Client: What chemical problem does this site on Coil containing protein pose for an antibody Fv?

Consultant: Its loops and strands are rich in aspartate, asparagine and serine, with little hydrophobic surface. Polar groups that lose water on binding need well-placed hydrogen-bond partners in return. Every structure and outcome here is a prediction, with no affinity measurement behind it.

Client: Here is the target: MMSNTYPRSRKIDASVDVDVFAEFGAPVQMIQNNGATDANVTFNGGSVGFVVRASETIVMNIPILGVINSDQELVVLA

The starting Fv, numbered sequentially along each chain: VH: QVQLQQSGAEVMKPGASVKISCKGTGYTENDKRLEWVKQRPGHGLERIGEISPSAGSSNYNEKFRGKATFTADKSSKTAYMQLSSLTSEDSAVYYCARMPRHSDPEAYWGQGTSVTVSS VL: DVLMTQTPLSLPVSLGDQASISCRSSQSLLSGNGNNFLEWYLQKPGQSPKLLIYKASNRASGVPDRFSGSGSGTDFTLKISRVEAEDLGVYYCFQHATGPFTFGGGTKLEIK

Predicted complex (target, then binder):
């Protein structure tokens, strides 16, 4: 996987399946939940939610490809 | 086999509140998202929103903000929807459902709960 | 909100006929990876809705092959090649491409 040296802030809309490669052309490197509510985030259709706390920023040690779905809006760096 | 079992029919007065339950069986994860759908005669189906028990979070269609409130008890695999300040427009059949996700094409619907608001 | 328009509102048929139901969305339901976020549901009398088709054209588990979905973007069609009595009820399309997620108004499949 090539390193992305030109990342952009991107929005993940609530409850929408977003295919990261198809929509952004680059892997997700960071996830921000700028809202007041914790987010349930699934990756590639998994049934176990990954929680991103309100006001949390997560740096991905392994860049994320595939499908993201979050029940709250997120900002990602991709 | 996954099943969603809803609580029974309710007859309510205007201004009251009602709480509908949806109990899931046949799956091991206790943090699956559940969706709520309203069906009023002559008005078809409307999605109210969803609850994510793992995050303790909910996402509502703005039309239902302040009307519907979702809660869940993960240990019993039971989700709840409370409807407040009932009016005749709240008379409907309410479903809980799990609709298809990206790589999980299965869908499950509860049997529905009839709420009748009469003055 | 994405408006989902179904036609016809009512579709009278004889058993064994072919039936065709249309769903048109006010915005494209096509994602960047080529998936259309469009589902078809059947609600039989006295029952809850059941999934027939997901991603516009994929049959759900246990759905007979006389059901087929087609279309992309804003125009979608559900076809039933030979209507059986168990197919009678109300058909709904549903989009989950853009929140709030919305259903079509329904098409009632009924006996002539």
């Amino acid at each position: 996987m090539m390193s992305n040296t030109y990342p952009r802030s991107r929005k993940i809309d609530a409850s929408v399946d977003v295919d990261v490669f198809a929509e952004f052309g680059a892997p997700v490197q960071m996830i921000q939940n700028n809202g007041a509510t914790d987010a349930n985030v699934t990756f590639n259709g998994g049934s176990v939610g990954f929680v991103v706390r309100a006001s949390e920023t997560i740096v991905m040690n392994i860049p994320i490809l595939g499908v993201i779905n979050s029940d709250q809006e997120l900002v990602v760096l991709a | 086999q996954v099943q969603l079992q809803q609580s029974g029919a309710e007859v309510m007065k205007p201004g009251a509140s009602v709480k509908i339950s949806c109990k899931g069986t046949g799956y091991t994860e206790n943090d699956k998202r559940l969706e709520w759908v309203k069906q009023r005669p002559g008005h078809g189906l409307e999605r109210i929103g969803e609850i994510s028990p793992s995050a303790g979070s909910s996402n509502y269609n703005e039309k239902f903000r302040g009307k519907a409130t979702f809660t869940a008890d993960k240990s019993s695999k039971t989700a709840y929807m409370q409807l407040s300040s009932l009016t005749s427009e709240d008379s409907a059949v309410y479903y809980c459902a799990r609709m298809p996700r990206h790589s999980d094409p299965e869908a499950y619907w509860g049997q529905g709960t009839s709420v009748t608001v009469s003055s | 909100d994405v408006l989902m328009t179904q036609t016809p509102l009512s579709l009278p048929v004889s058993l064994g006929d072919q039936a065709s139901i249309s769903c048109r969305s006010s915005q494209s339901l096509l994602s960047g990876n080529g998936n259309n976020f469009l589902e078809w549901y059947l609600q039989k009398p006295g029952q809850s809705p059941k999934l027939l088709i997901y991603k516009a054209s994929n049959r759900a588990s246990g759905v007979p092959d006389r059901f087929s979905g087609s279309g992309s973007g804003t125009d979608f069609t559900l076809k039933i090649s030979r209507v059986e009595a168990e197919d009678l009820g109300v058909y709904y399309c549903f989009q989950h491409a853009t929140g709030p997620f919305t259903f079509g108004g329904g098409t009632k499949l009924e006996i002539k």

The first step is light-chain F37Y+A97S. How does it fare?

Consultant: It ranks far worse than the start, our baseline. Light-chain F37 rests against target D17, and light-chain A97 grazes target V16. Each swap adds a hydroxyl, but the variant has no reliable pose to show where the trouble lies.

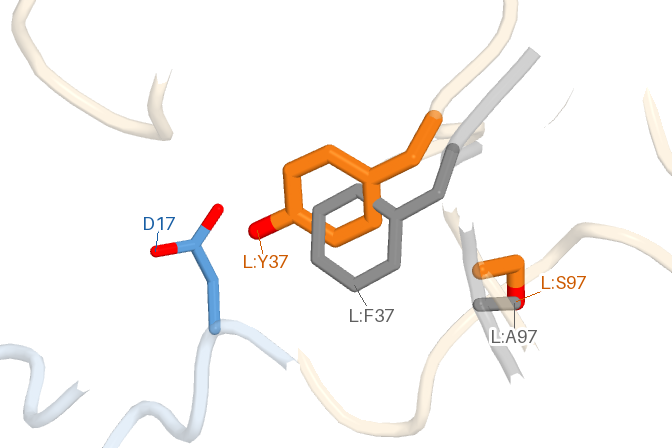
Light-chain F37Y+A97S beside target D17, with old side chains gray, new ones orange and target residues blue. Here and below, any dashes link polar atoms that lie close in one sampled model; the text follows the consensus of the predictions, so the two can differ.

Client: What about heavy-chain A55L + light-chain G32N?

Consultant: The pair is predicted to weaken binding sharply. Heavy-chain A55 nestles against target D38, A39, N40 and V51, while the light-chain G32 backbone hydrogen-bonds to target E23. Glycine allows bends that other residues may resist, but without a dependable pose neither swap can be singled out.

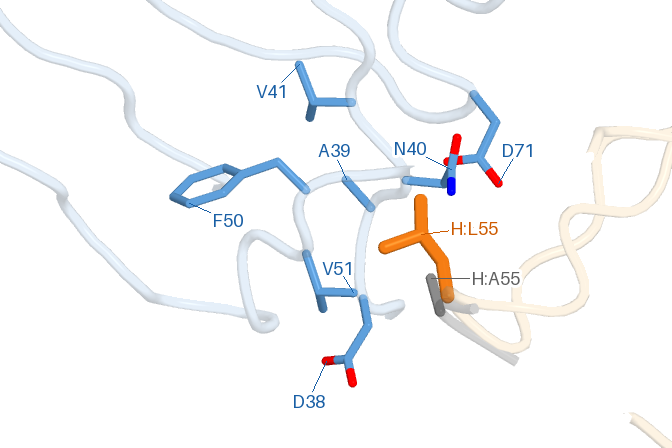
Heavy-chain A55L laid onto the earlier pose, near target D38, N40 and V51.

Client: And heavy-chain S57T + light-chain F101L?

Consultant: The modelled interface improves, and this becomes the baseline. Heavy-chain T57, in CDR-H2, keeps serine's hydrogen bond to target D71 and trades the bond to the target D38 backbone for packing against T37 and D38. Light-chain L101 still meets target S15 but eases off V16. Threonine's combination of hydroxyl and methyl may suit this spot, though either swap could supply the gain.

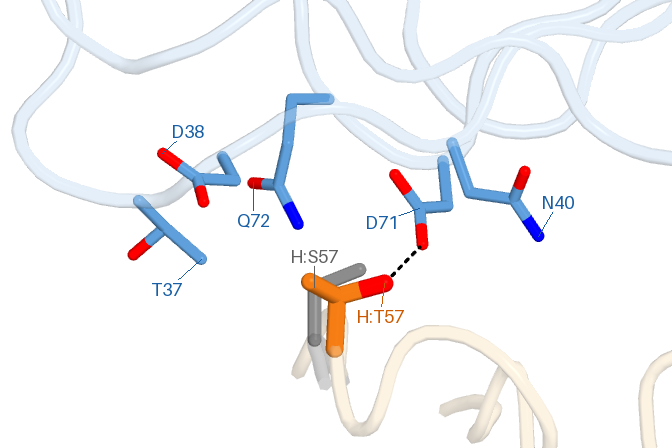
Heavy-chain S57T among target T37, D38 and D71.

Client: What follows from heavy-chain D31A + light-chain N33Q?

Consultant: The modelled interaction gets much weaker. Heavy-chain 31 loses its backbone hydrogen bond with target S47. Light-chain Q33 still touches target D19 but lacks asparagine's hydrogen bond to it, perhaps because the longer side chain misplaces the amide.

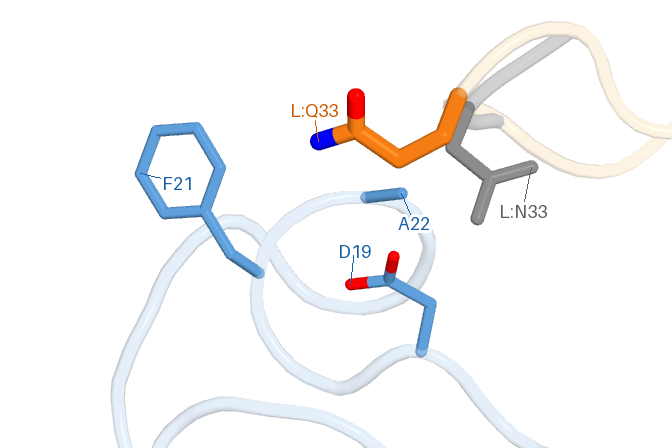
Light-chain N33Q near target D19, F21 and A22.

Client: How about heavy-chain N30Q+R101K?

Consultant: The ranking is essentially unchanged, so the baseline stays. Heavy-chain Q30 gives up asparagine's contact with target S47. Heavy-chain K101 keeps the positive charge and, like arginine, only brushes target S15, D17 and N69.

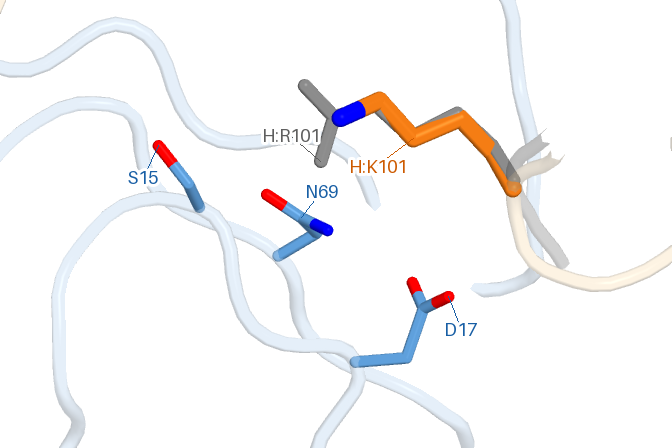
Heavy-chain R101K near target S15, D17 and N69.

Client: And heavy-chain D31T+N59T?

Consultant: The modelled interface deteriorates badly. Heavy-chain T31 still bonds to the target S47 backbone. Heavy-chain N59, however, hydrogen-bonds to target Q72 and the D71 backbone, and T59 scarcely reaches either. Threonine's shorter reach is a plausible cause, though not an isolated one.

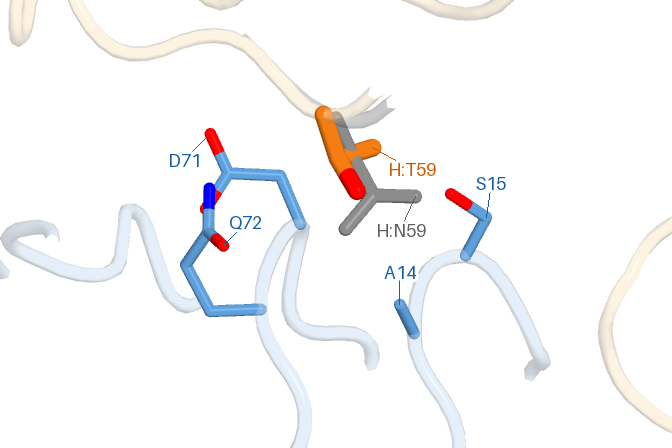
Heavy-chain N59T near target A14, D71 and Q72.

Client: What does heavy-chain E50D + light-chain N33W do?

Consultant: It ranks far worse and finds no trustworthy pose. In the baseline, heavy-chain E50 hydrogen-bonds to target S15, and light-chain N33 to target D19. One swap shortens an acid, and the other puts a bulky indole in place of a small amide, which may fit poorly beside the aspartate.

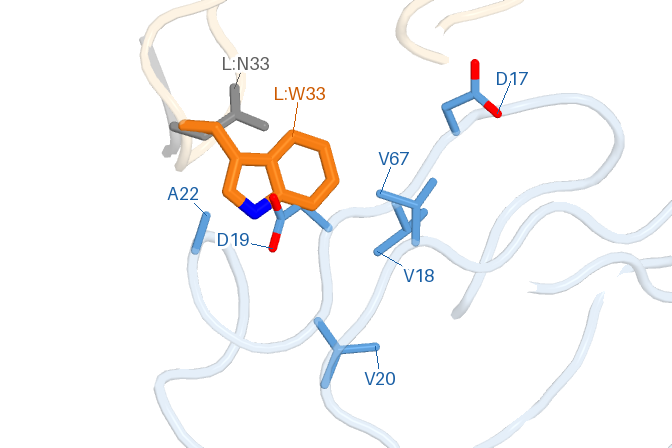
Light-chain N33W laid onto the earlier pose, near target D17, D19 and A22.

Client: What about light-chain S31D+T98Y?

Consultant: These are predicted to impair binding severely. Light-chain S31 originally skims target E23, and light-chain T98 skims target D13 and V16. The Fv now adopts another pose, with both new residues against target V48. Adding an acid near target E23 might disfavor the old arrangement.

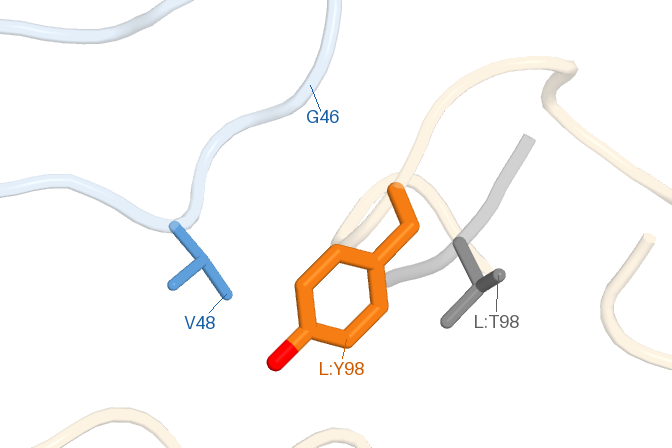
Light-chain T98Y near target G46 and V48, with the old binder laid onto the new pose.

Client: And heavy-chain T57V+S58T?

Consultant: The modelled interaction gets far weaker, with no credible pose. Valine has threonine's shape but lacks the hydroxyl that heavy-chain T57 offers target D71, which makes it the likelier culprit. Heavy-chain S58 bonds to target Q72 through its backbone, although branching there could also interfere.

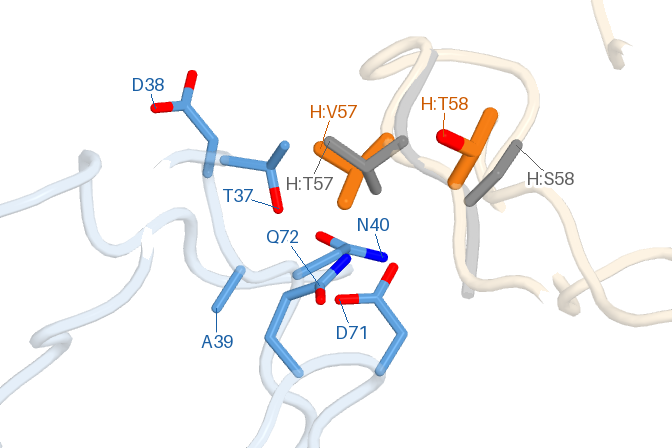
Heavy-chain T57V+S58T near target D38, D71 and Q72.

Client: How does heavy-chain N30T+A55Y compare?

Consultant: It ranks about level, and the baseline stands. Heavy-chain T30 loses touch with target S47. Heavy-chain Y55 keeps alanine's contact with target N40, extends to G49 and V51, and hydrogen-bonds to the G49 backbone. So a large residue can fit there, but bonds lost from heavy-chain S52 and N59 may offset the added contact.

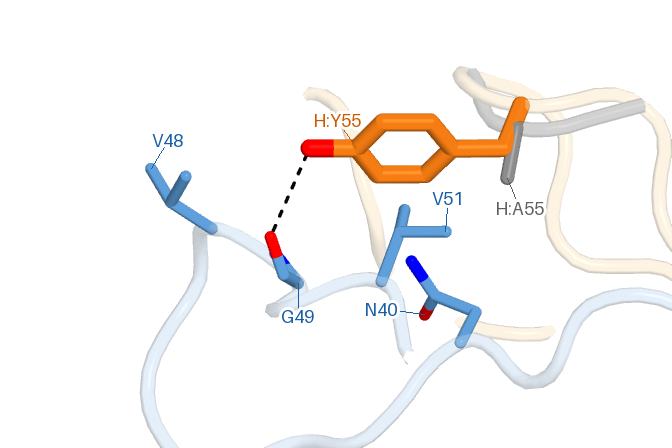
Heavy-chain A55Y near target N40, G49 and V51.

Client: What about heavy-chain E50V+A55S?

Consultant: The pair is predicted to strengthen binding and becomes the baseline. Heavy-chain S55 adds a hydrogen bond to target N40, and heavy-chain S54 takes over from S52 in bonding to that residue. Heavy-chain V50 loses glutamate's bond to target S15, but the heavy-chain framework residue R47 supplies one. Removing a charge near an acidic surface may help, as may the new hydroxyl; their shares are unknown.

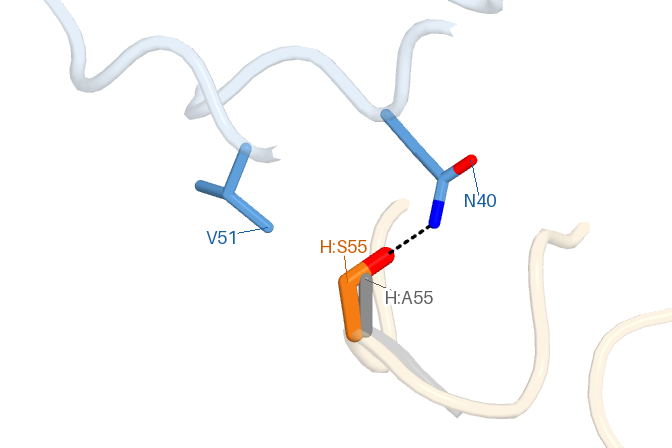
Heavy-chain A55S beside target N40 and V51.

Client: And heavy-chain R33N + light-chain N33M?

Consultant: The modelled interface deteriorates drastically, leaving no reliable pose. Heavy-chain R33 hydrogen-bonds to the backbones of target N40 and N69 and to the N69 side chain, while lying against target S70 and D71. Asparagine probably cannot span that network. Methionine at light-chain 33 also removes the donor for target D19.

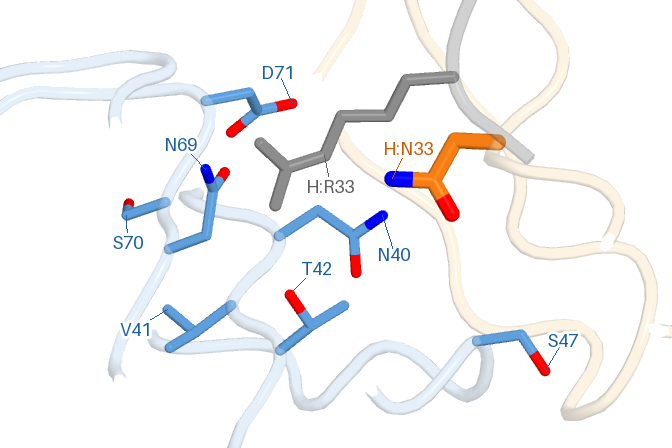
Heavy-chain R33N near target N40, N69, S70 and D71.

Client: What comes of heavy-chain D31R+T57Y?

Consultant: It ranks much worse, in a different pose. Heavy-chain 31 shifts from faint contact with target S47 to faint contact with A22. Heavy-chain Y57 leaves target T37, D38 and D71, bonding to D17 and lying against G45 and V67. The ring may be too large for threonine's niche.

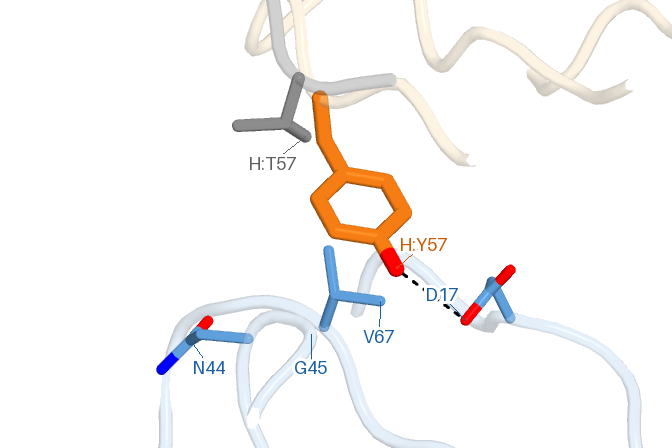
Heavy-chain T57Y near target D17, G45 and V67, with the old binder laid onto the new pose.

Client: How about heavy-chain T57H + light-chain G99Y?

Consultant: This is predicted to weaken binding, and the pose changes. Heavy-chain H57 abandons target D71 for F21 and L65. The backbone bond of light-chain 99 moves from target D13 to D17, with the tyrosine also against target D19 and V67. Either ring might displace the Fv.

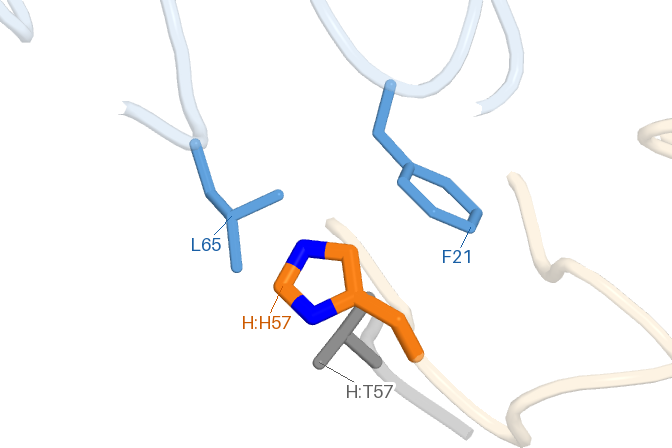
Heavy-chain T57H near target F21 and L65, with the old binder laid onto the new pose.

Client: And light-chain S31G+L101Q?

Consultant: The modelled interaction gets far weaker. Light-chain 31 remains marginal to target E23. Light-chain Q101 bonds to the backbones of target A14 and S15, where leucine makes only slight contact. But heavy-chain R47 loses target S15, heavy-chain H102 loses target N44, and light-chain G99 loses target D13, so the new bonds may come at their neighbors' expense.

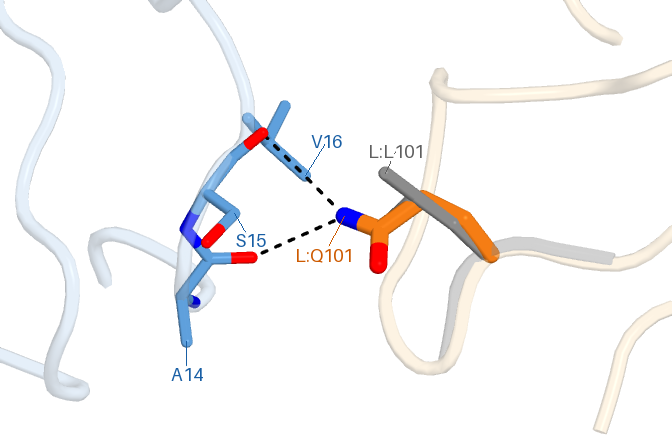
Light-chain L101Q beside target A14, S15 and V16.

Client: What about heavy-chain H102F + light-chain G99Q?

Consultant: It ranks worse. Heavy-chain F102, in CDR-H3, keeps the backbone bond to target D17 and contact with V67, but loses N44. Light-chain Q99 keeps its backbone bond to target D13 and adds a bond to the A14 backbone, while heavy-chain R47 lets go of target S15. These mixed changes do not clearly explain the decline.

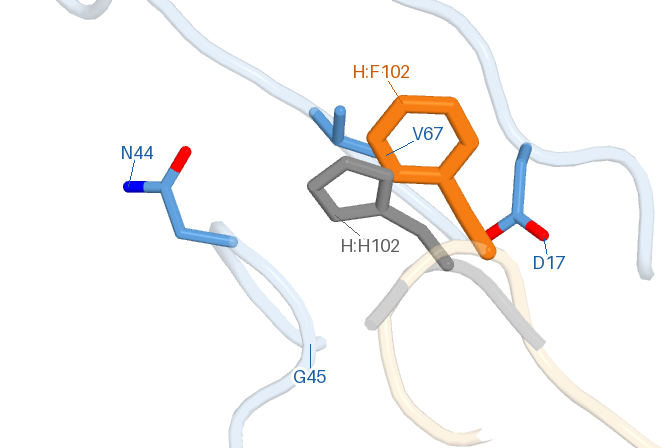
Heavy-chain H102F near target D17, N44 and V67.

Client: Which design comes out best overall?

Consultant: The one carrying heavy-chain E50V+A55S+S57T and light-chain F101L. It ranks better than the start, and its interface is predicted with confidence.

Its sequence: VH: QVQLQQSGAEVMKPGASVKISCKGTGYTENDKRLEWVKQRPGHGLERIGVISPSSGTSNYNEKFRGKATFTADKSSKTAYMQLSSLTSEDSAVYYCARMPRHSDPEAYWGQGTSVTVSS VL: DVLMTQTPLSLPVSLGDQASISCRSSQSLLSGNGNNFLEWYLQKPGQSPKLLIYKASNRASGVPDRFSGSGSGTDFTLKISRVEAEDLGVYYCFQHATGPLTFGGGTKLEIK

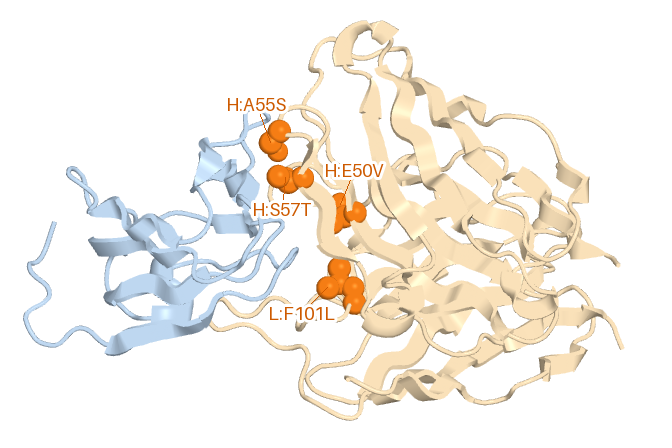
The whole final complex, with the target pale blue, the binder pale orange and side chains that differ from the start as orange spheres.

Client: So what does this target want from a binder?

Consultant: The predictions favor a closely fitted polar network. Heavy-chain R33 supplies a long donor to target N40 and N69. Small hydroxyl residues at heavy-chain 52, 54, 55 and 57 serve target N40 and D71, and the heavy-chain N59 amide reaches target D71 and Q72. Heavy-chain R47 meets target S15, and heavy-chain H102 lies against target N44 and V67. On the light chain, they favor asparagine at 33 for target D19, and glycines at 32 and 99, whose backbones meet target E23 and D13.

Heavy-chain 30 looks tolerant, heavy-chain 55 has room for tyrosine, and heavy-chain 50 needs no acid. Since all swaps come in pairs, the cautions are inferences: avoid rings or loss of the hydroxyl at heavy-chain 57, shortening heavy-chain R33 or N59, replacing heavy-chain D31 or light-chain N33, and making light-chain 101 polar.